Client: What surface of the target does the binder cover?

Consultant: A patch made mostly of loops, mixing aromatic, aliphatic and charged side chains, on a peptidase inhibitor family I36 protein from Actinomyces. All structures and binding effects here are computed and would need confirming by experiment.

Client: The target sequence is: MSITPKRRLTGALSIATLAFGISALATPAAQAGTARDGVCDEGEVCFYHDTFNTHGMPGVWFDGAVSDFDAGSDVPNYGASQPSCYEFKGSDTGAGECLKNNAKYVWNRSGRTLTVYENSYYGGRTQVIAGGEAQLLLDLYQNNASHSLATP

The starting binder, a 93-residue minibinder, is: QYVPKNVDEFEKLHNEKLNQFKSLAEEYKKTGSPDVRQQIKDVLFEYLSTLKAFIDRYIKKLSKKALEKLKRILAEMSEELAKNLPLLADVYA

Backbone model:
Amino acid sequence: MSITPKRRLTGALSIATLAFGISALATPAAQAGTARDGVCDEGEVCFYHDTFNTHGMPGVWFDGAVSDFDAGSDVPNYGASQPSCYEFKGSDTGAGECLKNNAKYVWNRSGRTLTVYENSYYGGRTQVIAGGEAQLLLDLYQNNASHSLATP
Amino acid sequence: QYVPKNVDEFEKLHNEKLNQFKSLAEEYKKTGSPDVRQQIKDVLFEYLSTLKAFIDRYIKKLSKKALEKLKRILAEMSEELAKNLPLLADVYA
């Protein structure tokens, strides 16, 4: 059985999505996978400890551990420290670290507009990531403390 | 690893790599050369690696004006990559 064309298309779209916020394959969010498992599933909003894959590994476009969230609820406070903070999950660089002020990249796999805030409780500067889009956190590079989801 | 010290230095690298990508993309469309395919990958890898290093070191030190310029620079590359999505699908297959 040959590798399906889906992998080829996903690779090209991942480059555009990863670097520059293009989402040519945005699909309606149907079902999220398990939230908070360190895998960025369809329907989730995902914060990355690092950015682009610079190690040349095929099919892996983001470096660093992931903090993944269900898109059904806002998160007013990431928490300042263990054990009360939300953490990056998985085994990649940054796993087990607090999300607050520690994310470099965001992949919004939901159908909702994501707003990320500099301060807890939806305060300070913002960065808006449309549904299906991925972005470098520029204004909020490692300066993220809460997020909200716009209603559909 | 070369790391630009400000957005103006990054812009020089951006312009160089954007032009190289455009030229290599045209050559790949004509020839399908495996060497040209690899050169495209190398150009984009160097661009992204340099961008990552620049962001990691300097993003928090950029003025508002410099940050807005960086956003425009990144939008320019994004537009070019979007124009070439079918080619990129083949290159990274």
């Amino acid at each position: 059985m040959s590798i399906t064309p889906k992998r080829r298309l996903t690779g090209a779209l991942s480059i555009a999505t990863l670097a520059f916020g293009i989402s040519a394959l945005a699909t309606p969010a149907a079902q999220a996978g398990t939230a908070r498992d360190g895998v960025c599933d369809e329907g989730e909003v995902c914060f990355y400890h690092d950015t682009f894959n610079t190690h040349g590994m095929p099919g892996v476009w983001f470096d660093g551990a992931v903090s993944d969230f269900d898109a059904g609820s806002d998160v007013p406070n990431y928490g300042a420290s263990q054990p009360s903070c939300y953490e990056f999950k998985g085994s990649d660089t940054g796993a087990g670290e607090c999300l607050k002020n520690n994310a470099k990249y965001v992949w919004n796999r939901s159908g909702r507009t994501l707003t990320v805030y500099e301060n807890s409780y939806y305060g300070g500067r913002t960065q808006v990531i449309a549904g299906g889009e991925a972005q470098l956190l520029l204004d909020l590079y490692q300066n993220n403390a809460s997020h909200s989801l716009a209603t559909p | 690893q070369y790391v630009p010290k400000n957005v103006d230095e990054f812009e020089k690298l951006h312009n160089e790599k954007l032009n190289q990508f455009k030229s290599l993309a045209e050559e790949y469309k004509k020839t399908g050369s495996p060497d040209v395919r690899q050169q495209i990958k190398d150009v984009l890898f160097e661009y992204l690696s340099t961008l990552k290093a620049f962001i990691d070191r300097y993003i928090k030190k950029l003025s508002k004006k410099a940050l807005e310029k960086l956003k425009r620079i990144l939008a320019e590359m994004s537009e070019e990559l979007a124009k070439n999505l079918p080619l990129l699908a083949d290159v990274y297959a």

If I mutate binder Leu48 to Val and Asp56 to His, would it lose grip?

Consultant: Yes, its predicted grip loosens, and the binder shifts. Val48 still rests against target Phe52. But Asp56, in the second helix, forms a salt bridge with target Lys104 and a hydrogen bond to Tyr141, and histidine only grazes them. Losing those bonds may be the cost.

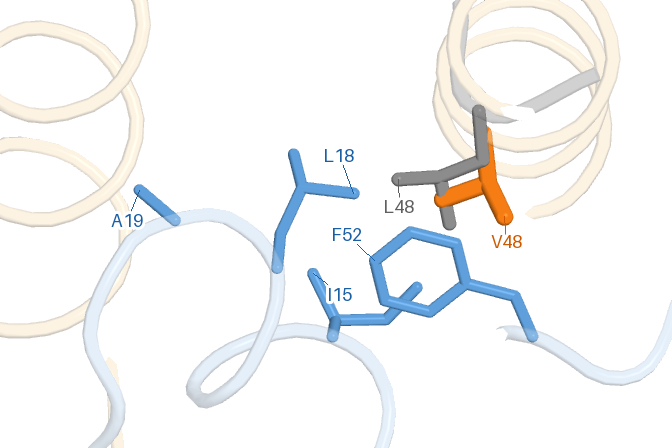
Leu48 to Val beside target Leu18 and Phe52, with the old side chain gray, the new one orange and target residues blue. Dashes in these pictures mark polar contacts in a single prediction; the text counts only contacts that most of the models share.

Client: Does Leu48 to Pro with Leu88 to Tyr improve binding, or is it a liability?

Consultant: It's a large predicted liability, leaving no reliable bound arrangement. Leu88 has no lasting target contact, whereas Leu48 lies against target Phe52. Proline lacks a backbone NH and could disrupt that helix.

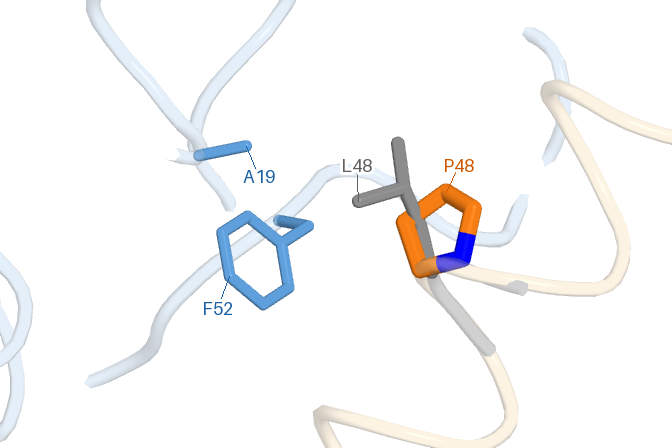
Leu48 to Pro, overlaid on the earlier pose, near target Ala19 and Phe52.

Client: Sort Ile59 to Arg with Lys71 to Asp: stronger binder, weaker binder or no change.

Consultant: Much weaker in the prediction, with no settled placement. Ile59 leans on target Tyr141, while Lys71, in the third helix, touches target Leu138 and pairs with Asp139. Reversing that charge could turn attraction into repulsion, and arginine may suit the hydrophobic contact poorly.

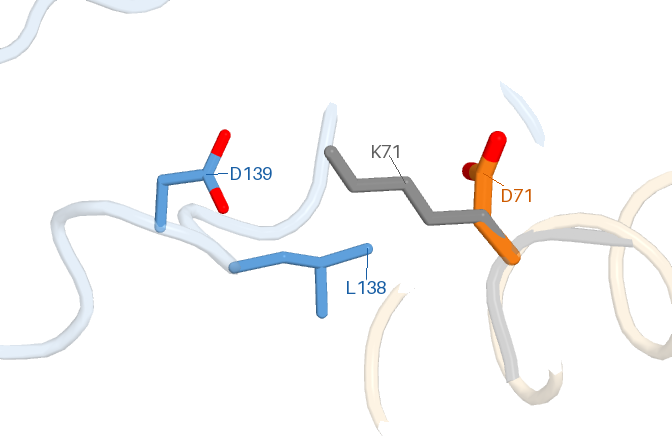
Lys71 to Asp, overlaid on the earlier pose, near target Leu138 and Asp139.

Client: Would Leu74 to Phe with Ser78 to Pro loosen the grip?

Consultant: Yes, it is expected to. Both third-helix positions go from glancing contact to packing, Phe74 against target Leu136 and Leu138, and Pro78 against target Phe20. The added contacts don't explain the loss, though the binder shifts and proline may strain its helix.

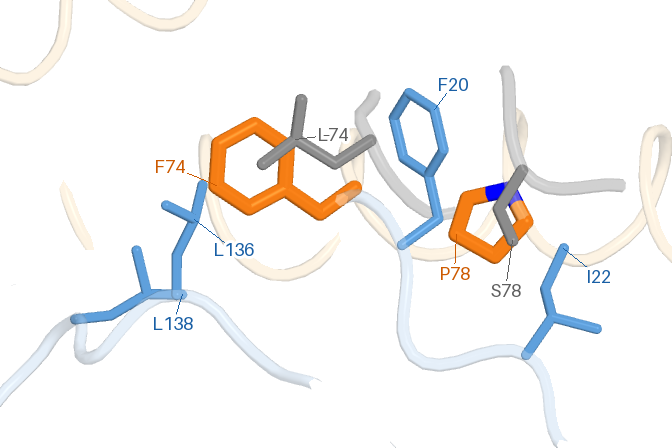
Leu74 to Phe and Ser78 to Pro with target Phe20, Leu136 and Leu138.

Client: Is Lys71 to Trp with Ala93 to Gln an improvement or a liability?

Consultant: A severe predicted liability, with no dependable docking. Ala93, at the binder's tip, makes no stable contact. Tryptophan cannot reproduce Lys71's salt bridge to target Asp139, which is the likelier problem.

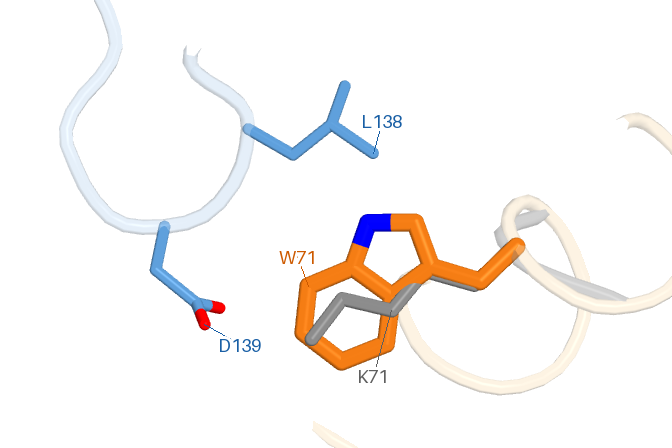
Lys71 to Trp, overlaid on the earlier pose, near target Leu138 and Asp139.

Client: Which bin takes Lys52 to Arg with Lys60 to Met?

Consultant: Much weaker, as modelled, and its placement is uncertain. Binder Lys52 bridges to target Asp50 and Asp63 and hydrogen-bonds to the backbone of target Phe52. Binder Lys60 lies against target Tyr141. Arginine keeps the charge but may fit that network badly, though either mutation could be responsible.

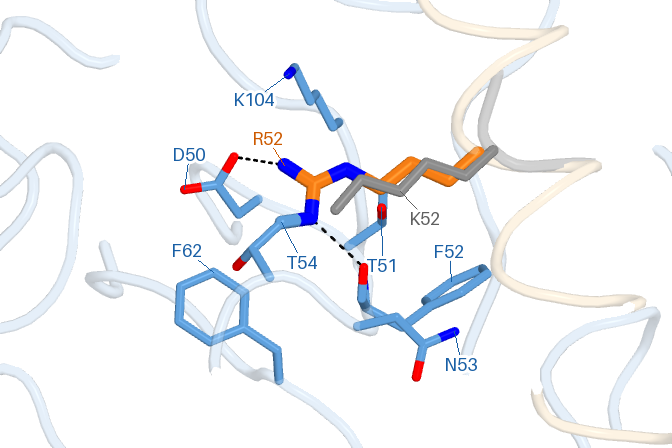
Lys52 to Arg among target Asp50, Phe52 and Lys104.

Client: Would Leu48 to Met with Ser78 to Glu cost any grip?

Consultant: No, the predicted grip tightens, making this the best design so far, and both mutations carry forward. Met48 keeps target Phe52 and also reaches Trp61, plausibly because it is longer and more flexible. Glu78 gives up serine's faint touch on target Phe20. Binder Lys52 and Asp56 gain target Thr51 and binder Ile55 gains target Leu138, while binder Leu67 leaves target Asp139.

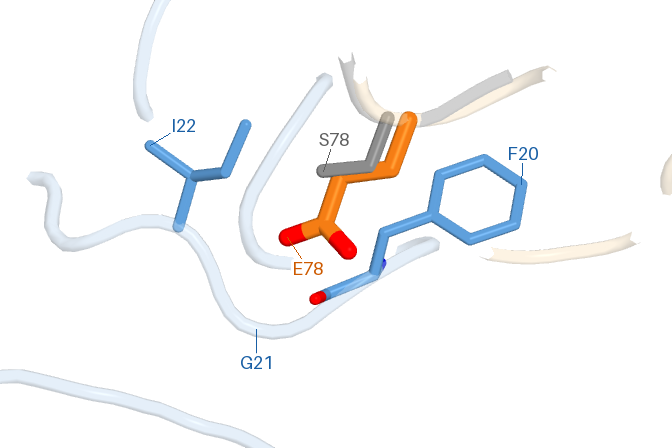
Ser78 to Glu near target Phe20, Gly21 and Ile22.

Client: From there, does Phe45 to Met with Lys60 to Leu help or hurt?

Consultant: It is predicted to hurt badly, and no convincing complex emerges. Phe45 now meets target Phe62, and Lys60 lies along target Tyr141. Removing the ring-to-ring contact may matter, but Lys60's share can't be separated out.

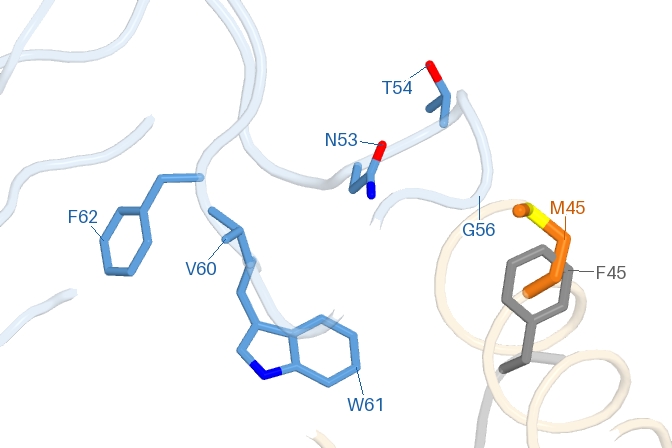
Phe45 to Met near target Val60, Trp61 and Phe62.

Client: Stronger, weaker or unchanged for Leu51 to Phe with Tyr92 to His?

Consultant: Far weaker by the computation, with no trustworthy fit. Tyr92 has no consistent contact at this stage. Leu51 sits against target Phe52, where a rigid ring might be too bulky.

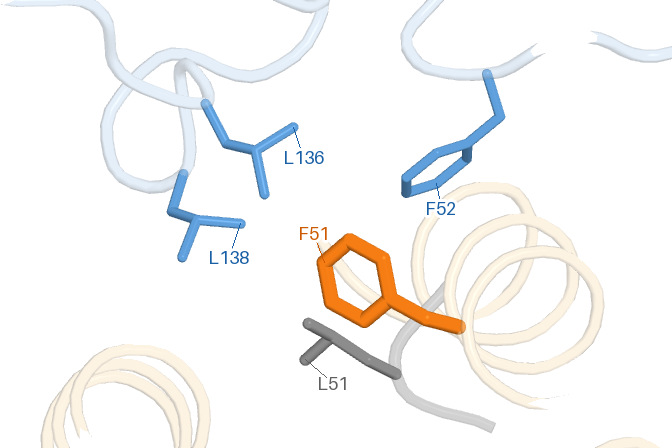
Leu51 to Phe near target Phe52, Leu136 and Leu138.

Client: Would the binder lose its hold with Asp56 to Asn and Leu85 to Phe?

Consultant: Yes, the modelled hold weakens sharply, and the binder finds no clear seat. Leu85 has no regular target contact. Asp56 bonds with target Thr51, Tyr141 and Lys104. Asparagine can still hydrogen-bond but cannot make the salt bridge to Lys104.

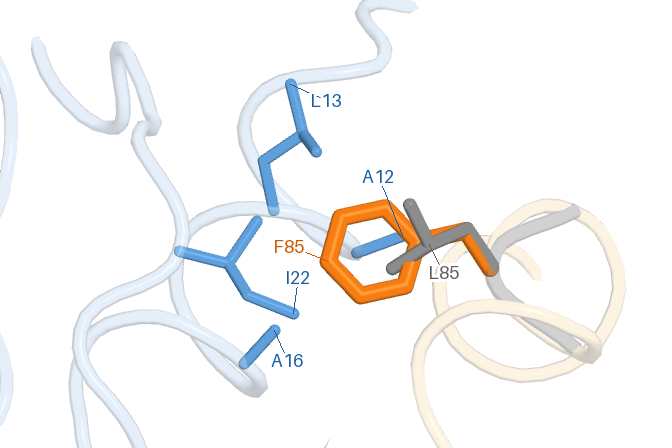
Leu85 to Phe, overlaid on the earlier pose, near target Leu13, Ala16 and Ile22.

Client: Is Tyr47 to Val with Asp56 to Gln a gain or a liability?

Consultant: A major predicted liability, again without a reliable arrangement. Tyr47 has no lasting target contact. Histidine, asparagine and glutamine at binder position 56 all appear in weaker variants, suggesting that its negative charge matters despite target Asp50 nearby. Each comes with a second mutation, however.

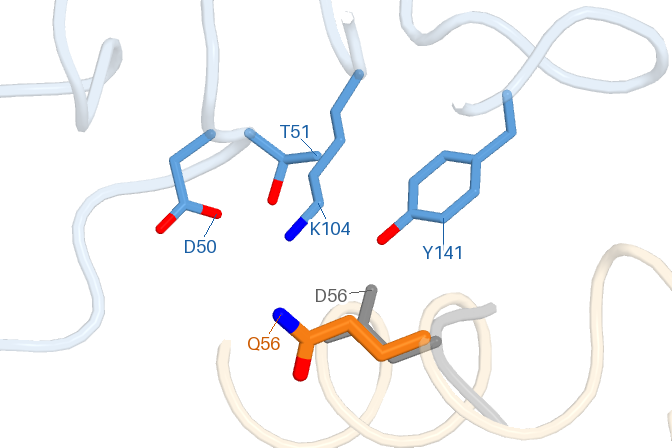
Asp56 to Gln among target Asp50, Thr51, Lys104 and Tyr141.

Client: Where do you sort Ile59 to Phe with Leu74 to Phe?

Consultant: Under much weaker predicted binding, with the docking unresolved. Ile59 contacts target Tyr141 and Leu74 brushes target Leu138, so two added rings could crowd that stretch.

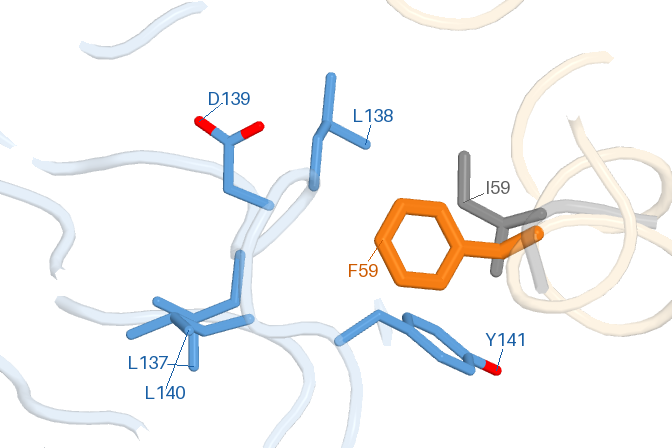
Ile59 to Phe, overlaid on the earlier pose, near target Leu138 and Tyr141.

Client: Would Lys60 to Arg with Glu78 to Ala weaken the grip?

Consultant: No, the expected grip stays about the same, and neither mutation is kept. Arg60 retains target Tyr141 and adds a hydrogen bond to Gln142, while Ala78 picks up target Ser14. Binder Lys71 gains target Leu138, but binder Ile55 loses it and Asp56 loses its bond to target Thr51. These changes may cancel.

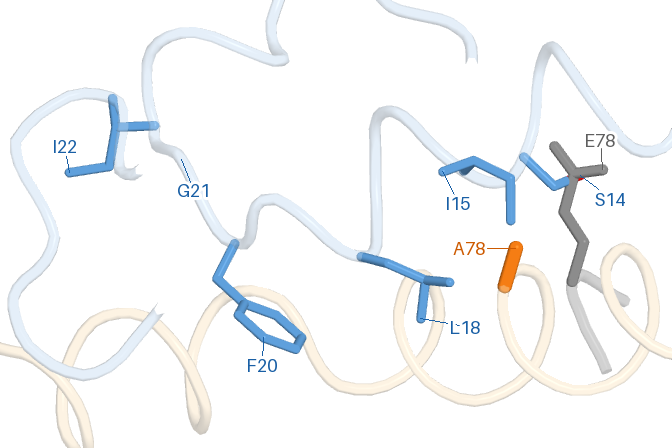
Glu78 to Ala near target Ser14, Leu18 and Phe20.

Client: Does Leu13 to Phe with Ile55 to Leu improve binding or detract from it?

Consultant: It greatly improves predicted binding, and both mutations enter the best design so far. Position 13, in the first helix, has no stable target contact before or after. Leu55 keeps target Leu138 and Tyr141 and adds Leu136, so branching farther from the backbone may fit this hydrophobic patch better, although Phe13 could help indirectly. Binder Lys71 gains target Leu138, while binder Lys52, Asp56 and Lys60 lose contacts with target Phe52, Thr51 and Tyr141, respectively.

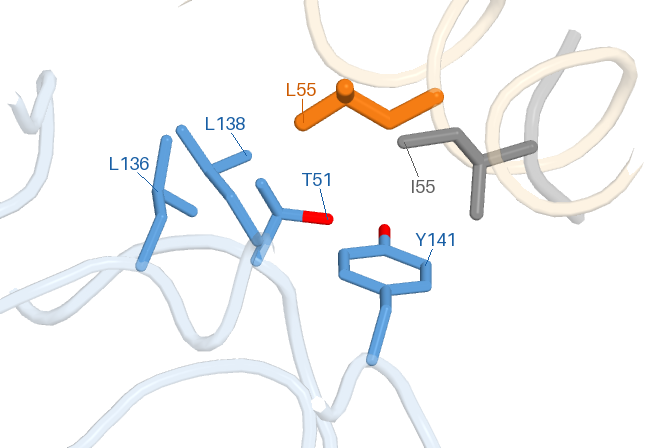
Ile55 to Leu with target Leu136, Leu138 and Tyr141.

Client: And which bin for Met48 to Phe with Ala53 to Ser?

Consultant: Weaker, according to the prediction. Position 53 makes no lasting contact either way. Phe48 keeps target Phe52 but trades Trp61 for Phe20. The binder shifts, its Tyr92 gaining target Pro58 and its Phe45 losing target Phe62. The ring may settle less well than flexible methionine.

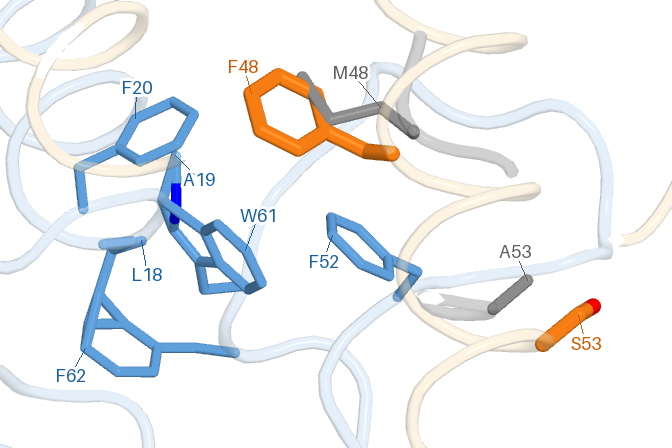
Met48 to Phe and Ala53 to Ser near target Phe20, Phe52 and Trp61.

Client: Which design comes out best overall?

Consultant: The one carrying Leu13 to Phe, Leu48 to Met, Ile55 to Leu and Ser78 to Glu. It is predicted to bind far better than the start, with a confidently modelled interface. Its sequence is: QYVPKNVDEFEKFHNEKLNQFKSLAEEYKKTGSPDVRQQIKDVLFEYMSTLKAFLDRYIKKLSKKALEKLKRILAEMEEELAKNLPLLADVYA

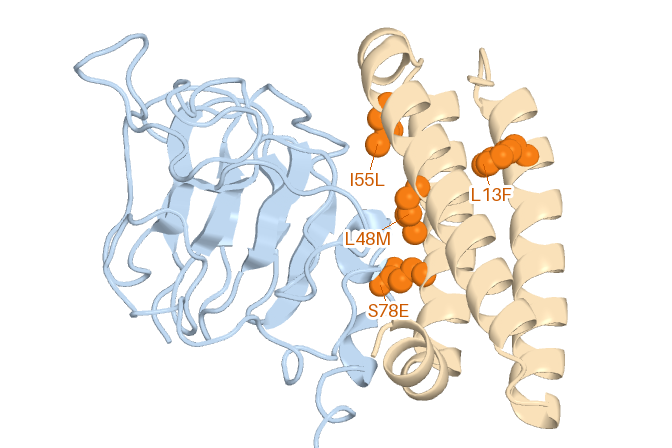
The final complex, with the target pale blue, the binder pale orange and side chains that differ from the start as orange spheres.

Client: So what does this target want from a binder?

Consultant: The predictions favor hydrophobic packing supported by charge pairs, though paired mutations leave individual credit uncertain. At the target's aromatic patch, they favor binder Phe45 against Phe62, flexible Met48 across Phe52 and Trp61, and Leu51 against Phe52. Binder Tyr92 adds contact with target Met57 and Val60. The patch formed by target Leu136, Leu138 and Tyr141 suits aliphatic side chains, namely binder Leu55, Ile59 and Leu74.

The favored charges are binder Lys52 opposite target Asp50, binder Asp56 opposite target Lys104 and Tyr141, and binder Lys71 opposite target Asp139. The predictions argue against removing those charges, putting proline in the contacting helices, or placing phenylalanine at binder positions 48, 51, 59 or 74.